Mutating a minibinder against a Burkholderia carrier domain-containing protein

The target was a carrier domain-containing protein from Burkholderia.

Target sequence: MNDQPLILAPAGAPEQLRAQLIDELRAAVAATLHVAPDAPDVLDADLPLADAGLTSVELIDLIVSCQARHAIEFPPERLVGLTLGSLADGILAARDAGKGAR

Starting binder sequence: SEKEKKEFLKEIAEKIIKLALNGESPEKIAEYLEDKTVEELKEIFDLVYEYAKENGDEELYLKFIAVFVDAFAKAKRREKENQ

Predicted structure:
Amino acid sequence: MNDQPLILAPAGAPEQLRAQLIDELRAAVAATLHVAPDAPDVLDADLPLADAGLTSVELIDLIVSCQARHAIEFPPERLVGLTLGSLADGILAARDAGKGAR
Amino acid sequence: SEKEKKEFLKEIAEKIIKLALNGESPEKIAEYLEDKTVEELKEIFDLVYEYAKENGDEELYLKFIAVFVDAFAKAKRREKENQ
């Protein structure tokens, strides 16, 4: 009963890809807020971005930038209560066109 | 004048809210945003966002954010081309 991750997992295993995306998003938000991006406890991945100090316009600009950078469109239901984590999850889900039934 | 411009943007925000409450399509709402600058969209969006937030209307919030994400992307592209 040993469930080891396989060395042969696709490059950028899901947890690693998610962590990379969160780090990139944290850097972008930190730049917007004029704070240091290397203080990860400042911008926790589960902190609602509306509580992180982003204005409504900064939040929508972040969404638009993510869509352009990753060539994706978020479904509207993903845009509620955004965190760095849920945004990263949305990017991964949108880039995998086979995951959504729609 | 700036006062007249601000009142005009407020009227657009009020129209968009009314359209959304009446269940009109995102495309019909987007028509009111097609010729707006990024700065004008910021003012309109702030008004409709605050309305949805004050009323706790998540469905309205979703409709506004979806429409404005597209409008902002288009406006930013237009302004980058004109720089």

Every structure and every effect on binding described here came from a computer prediction, not from a measurement.

Candidate 1. The mutation F45L changed a residue on the binder's third helix that rested against target S56 and I60. In silico, the candidate performed about as well as the starting design, which remained the current lead. L45 kept both contacts and added target V57, while binder F68 settled against I60. Leucine could apparently stand in for the ring on this largely nonpolar patch, but the added contacts brought no clear advantage.

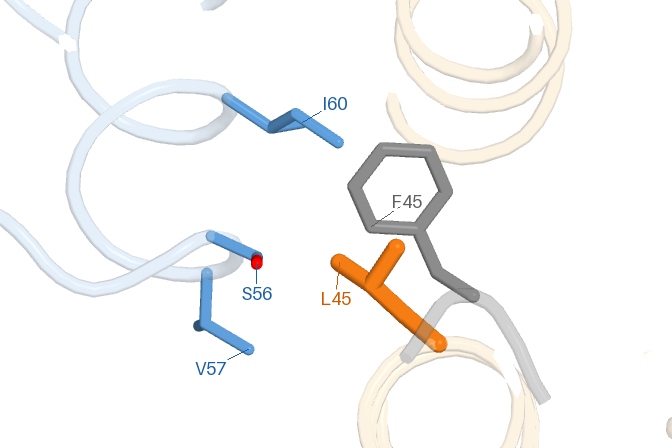
F45L beside target S56, V57 and I60, with the old side chain in gray, the new one in orange and target residues in blue. In every panel, a dashed line is a polar contact in that particular model; the discussion ignores those that don't recur across predictions.

Candidate 2. On the binder's fourth helix, K76 formed a salt bridge with target D61, and K76R swapped it for the other long, basic residue. The model found binding neither more nor less likely, so the lysine stayed. R76 preserved the bridge and also lay against target V64. Both side chains carry a positive charge on a flexible stalk, which probably made them interchangeable opposite the aspartate.

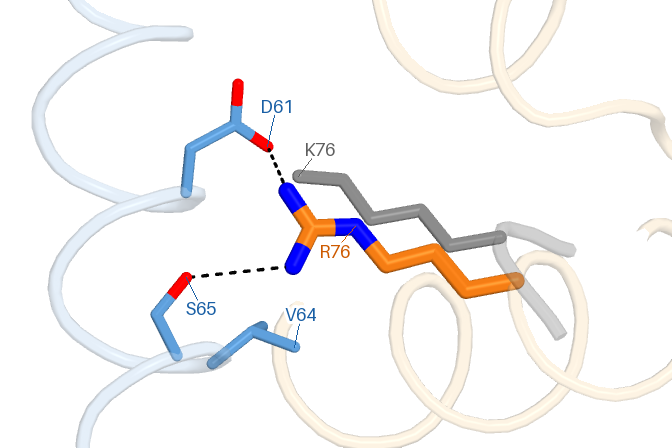
K76R with target D61, V64 and S65.

Candidate 3. F45Q put a polar amide in place of the binder ring that covered target S56 and I60. It underperformed the current lead in silico and was dropped. The model could not place this binder with confidence, so there were no new contacts to read. A likely explanation is that glutamine made a poor cover for the hydrocarbon side chain of I60, which leucine had handled adequately.

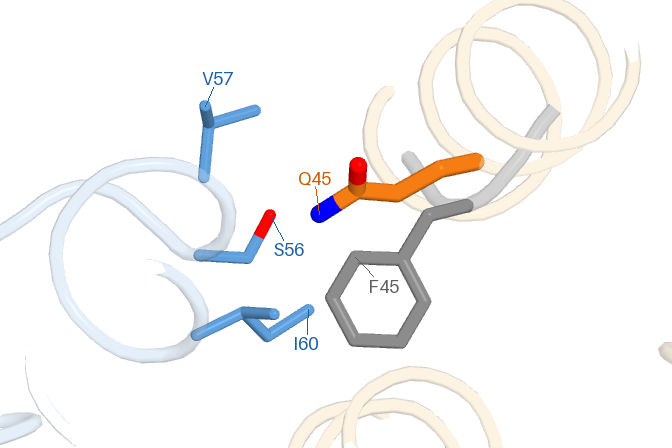
F45Q with target S56, V57 and I60.

Candidate 4. V69, on the binder's fourth helix, sat against a hydrophobic cluster of target I60, I63 and V64, and V69M lengthened it. By the model, this candidate was far less likely to bind, and the valine was retained. No reliable binding arrangement emerged. Methionine is also nonpolar, so the trouble may have been fitting a longer side chain among the neighbors it had in this particular design.

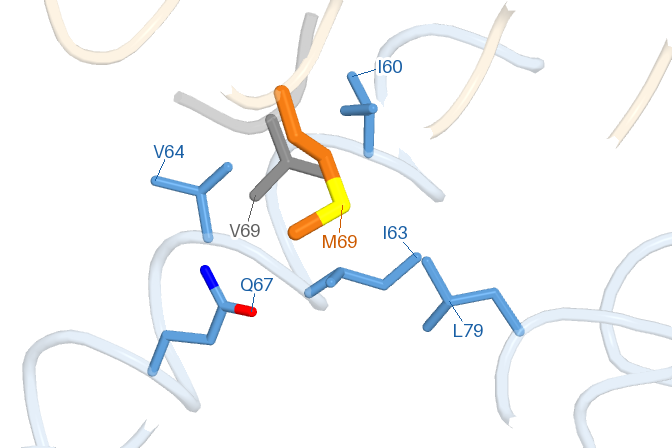
V69M with target I60, I63, V64, Q67 and L79.

Candidate 5. D46N removed the negative charge from a residue on the binder's third helix that was hydrogen bonded to target S56. The candidate outperformed the starting design in silico and became the current lead. N46 made a hydrogen bond to the same serine, so the contacts alone did not explain the gain. A neutral amide may have been cheaper than a carboxylate to shield from water at this spot.

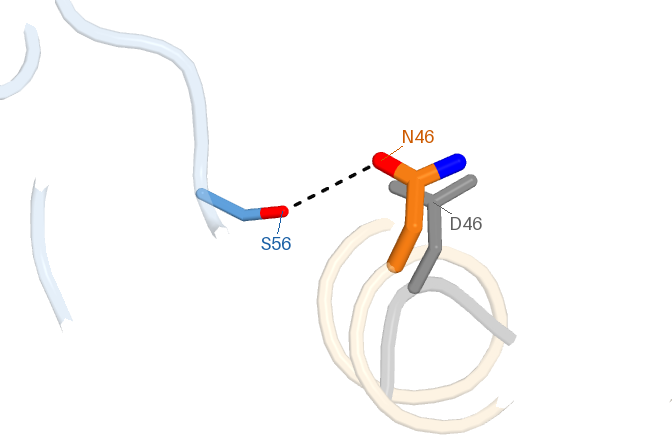
D46N with target S56.

Candidate 6. Binder K42, on the third helix, leaned on target V57, and K42L made it shorter and purely hydrophobic. The result fell far below the current lead in silico and was set aside. Its position on the target was uncertain. Leucine looks like a natural partner for valine, but the lysine may have offered more than its carbon chain, since its positive tip was in the neighborhood of the acidic target D61.

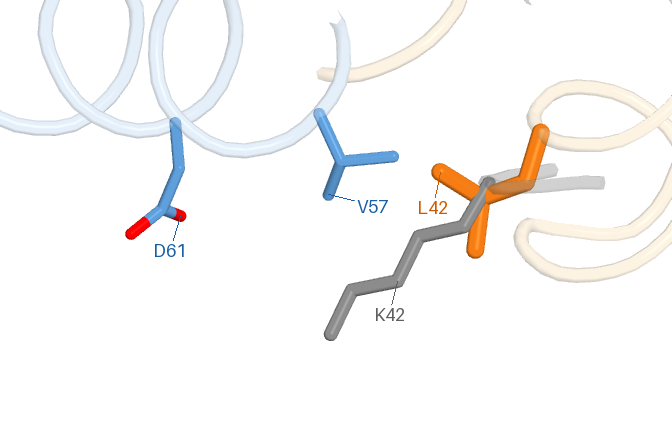
K42L with target V57 and D61.

Candidate 7. F68N replaced a ring on the binder's fourth helix that only grazed target I60. The model judged the candidate much less likely to bind, so F68 was kept. No trustworthy complex was predicted, and losing such a light contact hardly accounts for so large a drop. The ring may have supported the binder's own helical packing, a job for which small, polar asparagine, a weak helix former, is poorly suited.

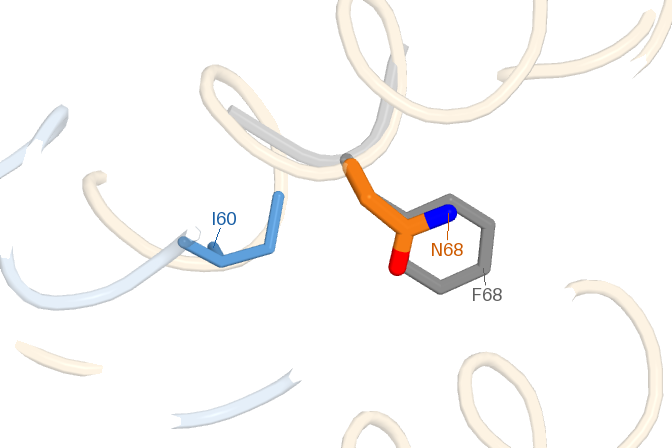
F68N with target I60.

Candidate 8. Binder I65, also on the fourth helix, nestled against target I63 and L79, and I65R introduced a long, charged side chain there. This one underperformed in silico, leaving the current lead unchanged. The model gave no dependable placement. Both of the old partners were hydrophobic, so arginine would probably have had to bury its charge with nothing to compensate it.

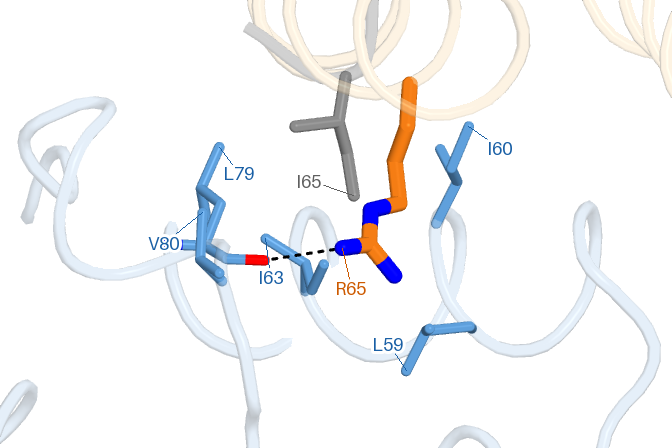
I65R with target L59, I60, I63, L79 and V80.

Candidate 9. F45M exchanged the binder ring over target S56 and I60 for a flexible, nonpolar chain. Binding was less likely by the model, and the mutation was not kept. M45 touched target S56, V57 and I60, just as leucine had, while binder I65 shifted from target I63 to I60. Hydrophobicity alone was evidently not enough. The stiffer shapes of phenylalanine and leucine may have held the local packing better than either methionine or glutamine.

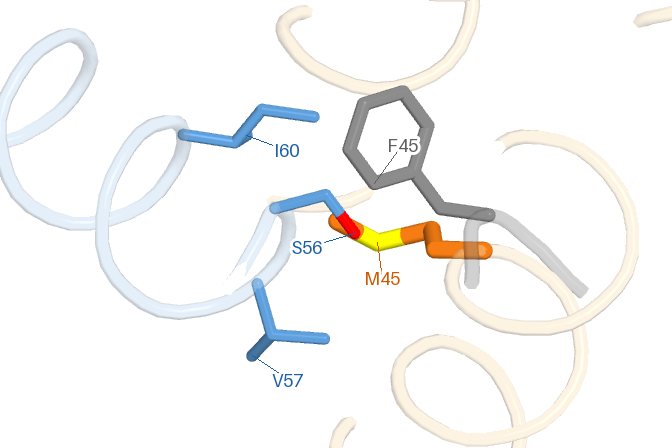
F45M with target S56, V57 and I60.

Candidate 10. A73W and K76M were made together on the binder's fourth helix. In the current lead, A73 just brushed target V64, while K76 lay against V64 and formed its salt bridge with target D61. The pair underperformed by a wide margin in silico, and both were discarded. No convincing docked structure came out. Tryptophan may have been too bulky for the gap, and methionine cannot form a salt bridge, but the two effects could not be separated.

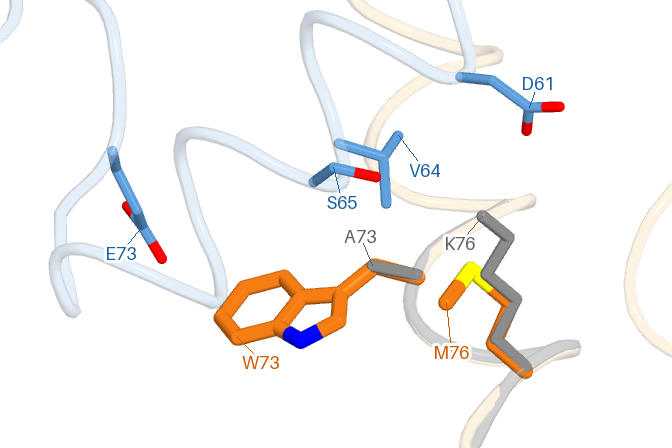
A73W and K76M laid onto the earlier design's pose, with target D61, V64, S65 and E73.

Candidate 11. K76N on its own shortened and neutralized the binder lysine that reached target D61 and V64. The model rated it less likely to bind than the current lead, which stood. Where the binder would sit was unclear. Asparagine has neither the charge to pair with D61 nor much carbon chain to lay across V64. Since arginine had been tolerated, the position seemed to need length, positive charge or both.

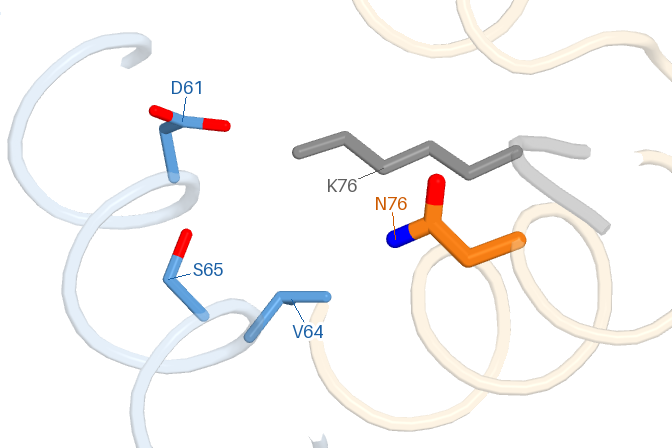
K76N with target D61, V64 and S65.

Candidate 12. This candidate combined L62I with K76R. Binder L62, early in the fourth helix, touched target P76 and V80, while binder K76 engaged target D61 and V64. In silico it ran about level with the current lead, and neither mutation was adopted. I62 kept both of leucine's partners, as might be expected of an isomer. R76 made only marginal contact with D61 this time, suggesting that a basic residue there could be adequate even without a well-formed bridge.

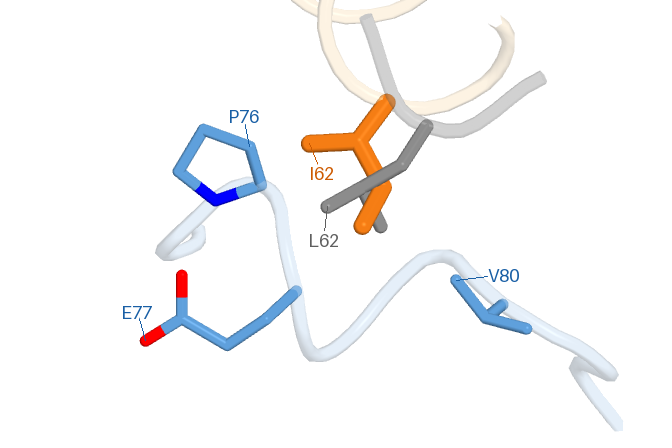
L62I with target P76, E77 and V80.

Candidate 13. K42M and K76T replaced two binder lysines, the first resting on target V57 and the second contacting target D61 and V64. By the model, binding became far less likely, and both lysines were retained. The prediction did not settle on a credible complex. Removing two positive charges near D61 is a plausible cause, in line with the earlier neutral replacements at each position, though neither mutation could be blamed individually.

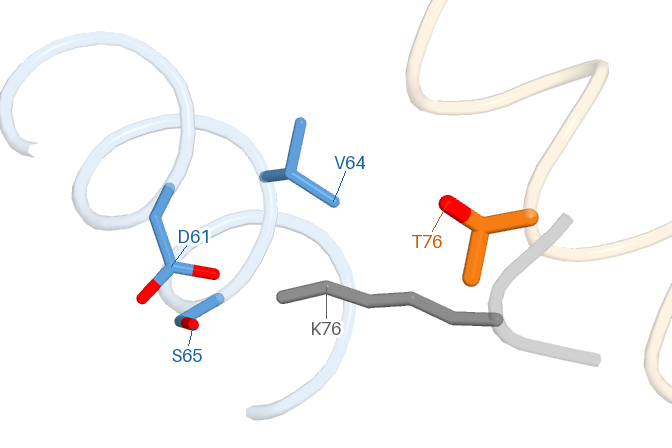
K76T with target D61, V64 and S65.

Candidate 14. F72I traded a ring on the binder's fourth helix, which pressed on target I60, for a smaller branched side chain. It outperformed in silico and took over as the current lead, carrying D46N with it. I72 touched both I60 and target V64, and binder K42 gained a salt bridge with target D61. Less bulk may have let the helices seat a little differently, bringing that charge pair together.

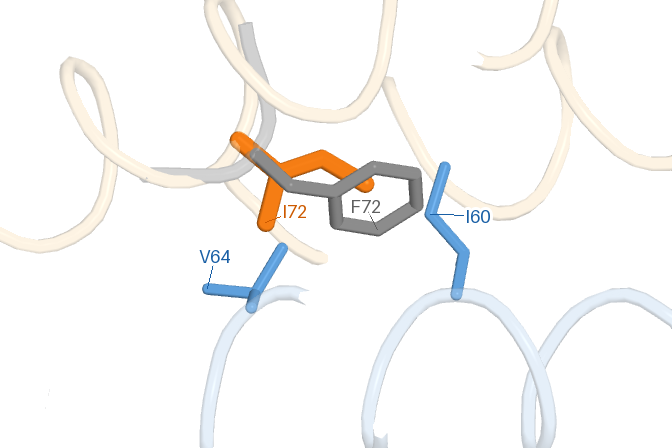
F72I with target I60 and V64.

Candidate 15. Binder Y49, on the third helix, lay against target S56, and Y49E turned it into an acid. The model considered this candidate more likely to bind, making it the current lead. E49 hydrogen bonded to S56, binder Y61 now both touched and hydrogen bonded to that serine, and binder F45 reached target V57. In exchange, binder N46 lost its bond to S56, binder A66 left target P76, and binder I72 left target I60. The serine's hydroxyl was probably better served by these polar partners than by the bulk of Y49, although the wider rearrangement may also have mattered.

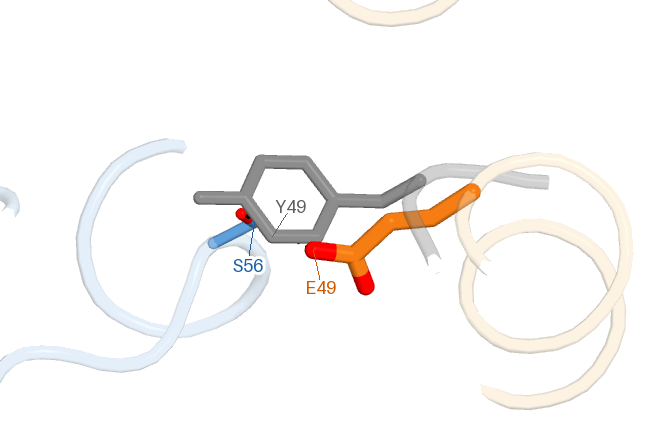
Y49E with target S56.

Candidate 16. L62M and V69M placed two methionines on the binder's fourth helix. At this point L62 touched target V80, and V69 touched target I60 and I63. Together they outperformed the current lead in silico, and both were kept. M62 spread over target P76, E77 and V80, while M69 spanned target I60 and P76. Binder I65 and A66 also came against P76, and binder Y61 stopped packing against target S56 but kept its hydrogen bond. The likely gain was fuller nonpolar coverage of the proline. V69M alone had fared very badly in candidate 4, so its fit here presumably depended on L62M, on the mutations adopted since, or on both. Neither methionine could be credited alone.

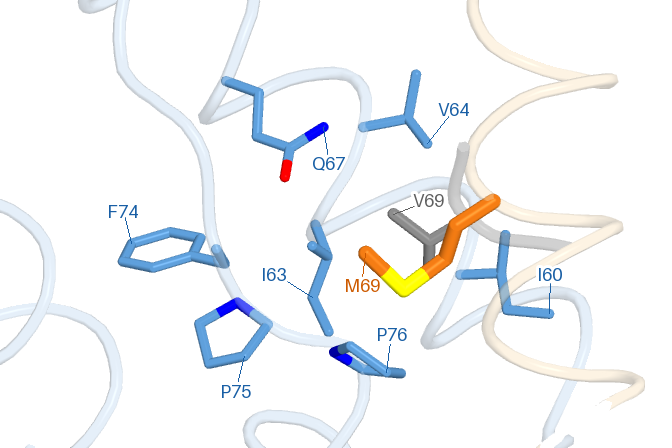
V69M with target I60, I63, V64, Q67, F74, P75 and P76.

The best design overall was candidate 16, carrying D46N, Y49E, L62M, V69M and F72I. It far outperformed the starting design in silico, and its interface was predicted with confidence.

Final binder sequence: SEKEKKEFLKEIAEKIIKLALNGESPEKIAEYLEDKTVEELKEIFNLVEEYAKENGDEELYMKFIAVFMDAIAKAKRREKENQ

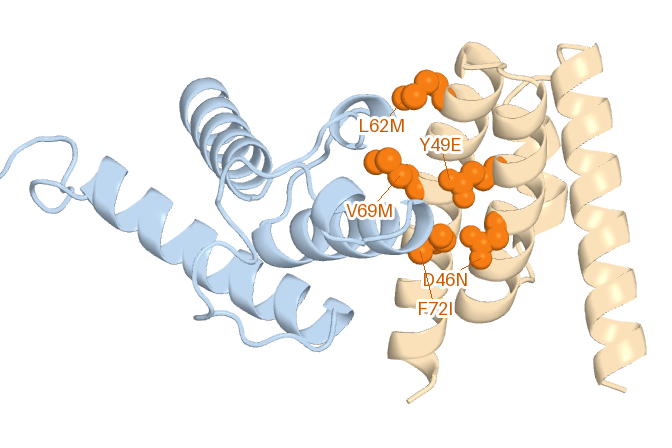
The whole final complex, with the target in pale blue, the binder in pale orange and the side chains that differ from the start as orange spheres.

The predictions favored a well-fitted hydrophobic center over target V57, I60, V64, P76, L79 and V80. Binder F45 and I65 covered I60 and its neighbors, M62, I65, A66 and M69 gathered around target P76, and A73 met V64. Position 45 did best with phenylalanine or leucine, and position 72 preferred isoleucine to phenylalanine, though it was not a main contact in the final complex.

Around that center, the model favored long, basic side chains at binder positions 42 and 76 facing target D61, and hydrogen bonding partners for target S56, supplied in the end by binder E49 and Y61. Asparagine was preferred to aspartate at binder position 46, although its own bond to the serine did not last.

The binder changes to avoid, by these predictions, were neutral replacements for K42 or K76, polar or charged residues at 45, 65 or 68, and methionine at 45. Tryptophan at 73 remained suspect but was never tried alone, and methionine at 69 was favored only in the later design, alongside M62.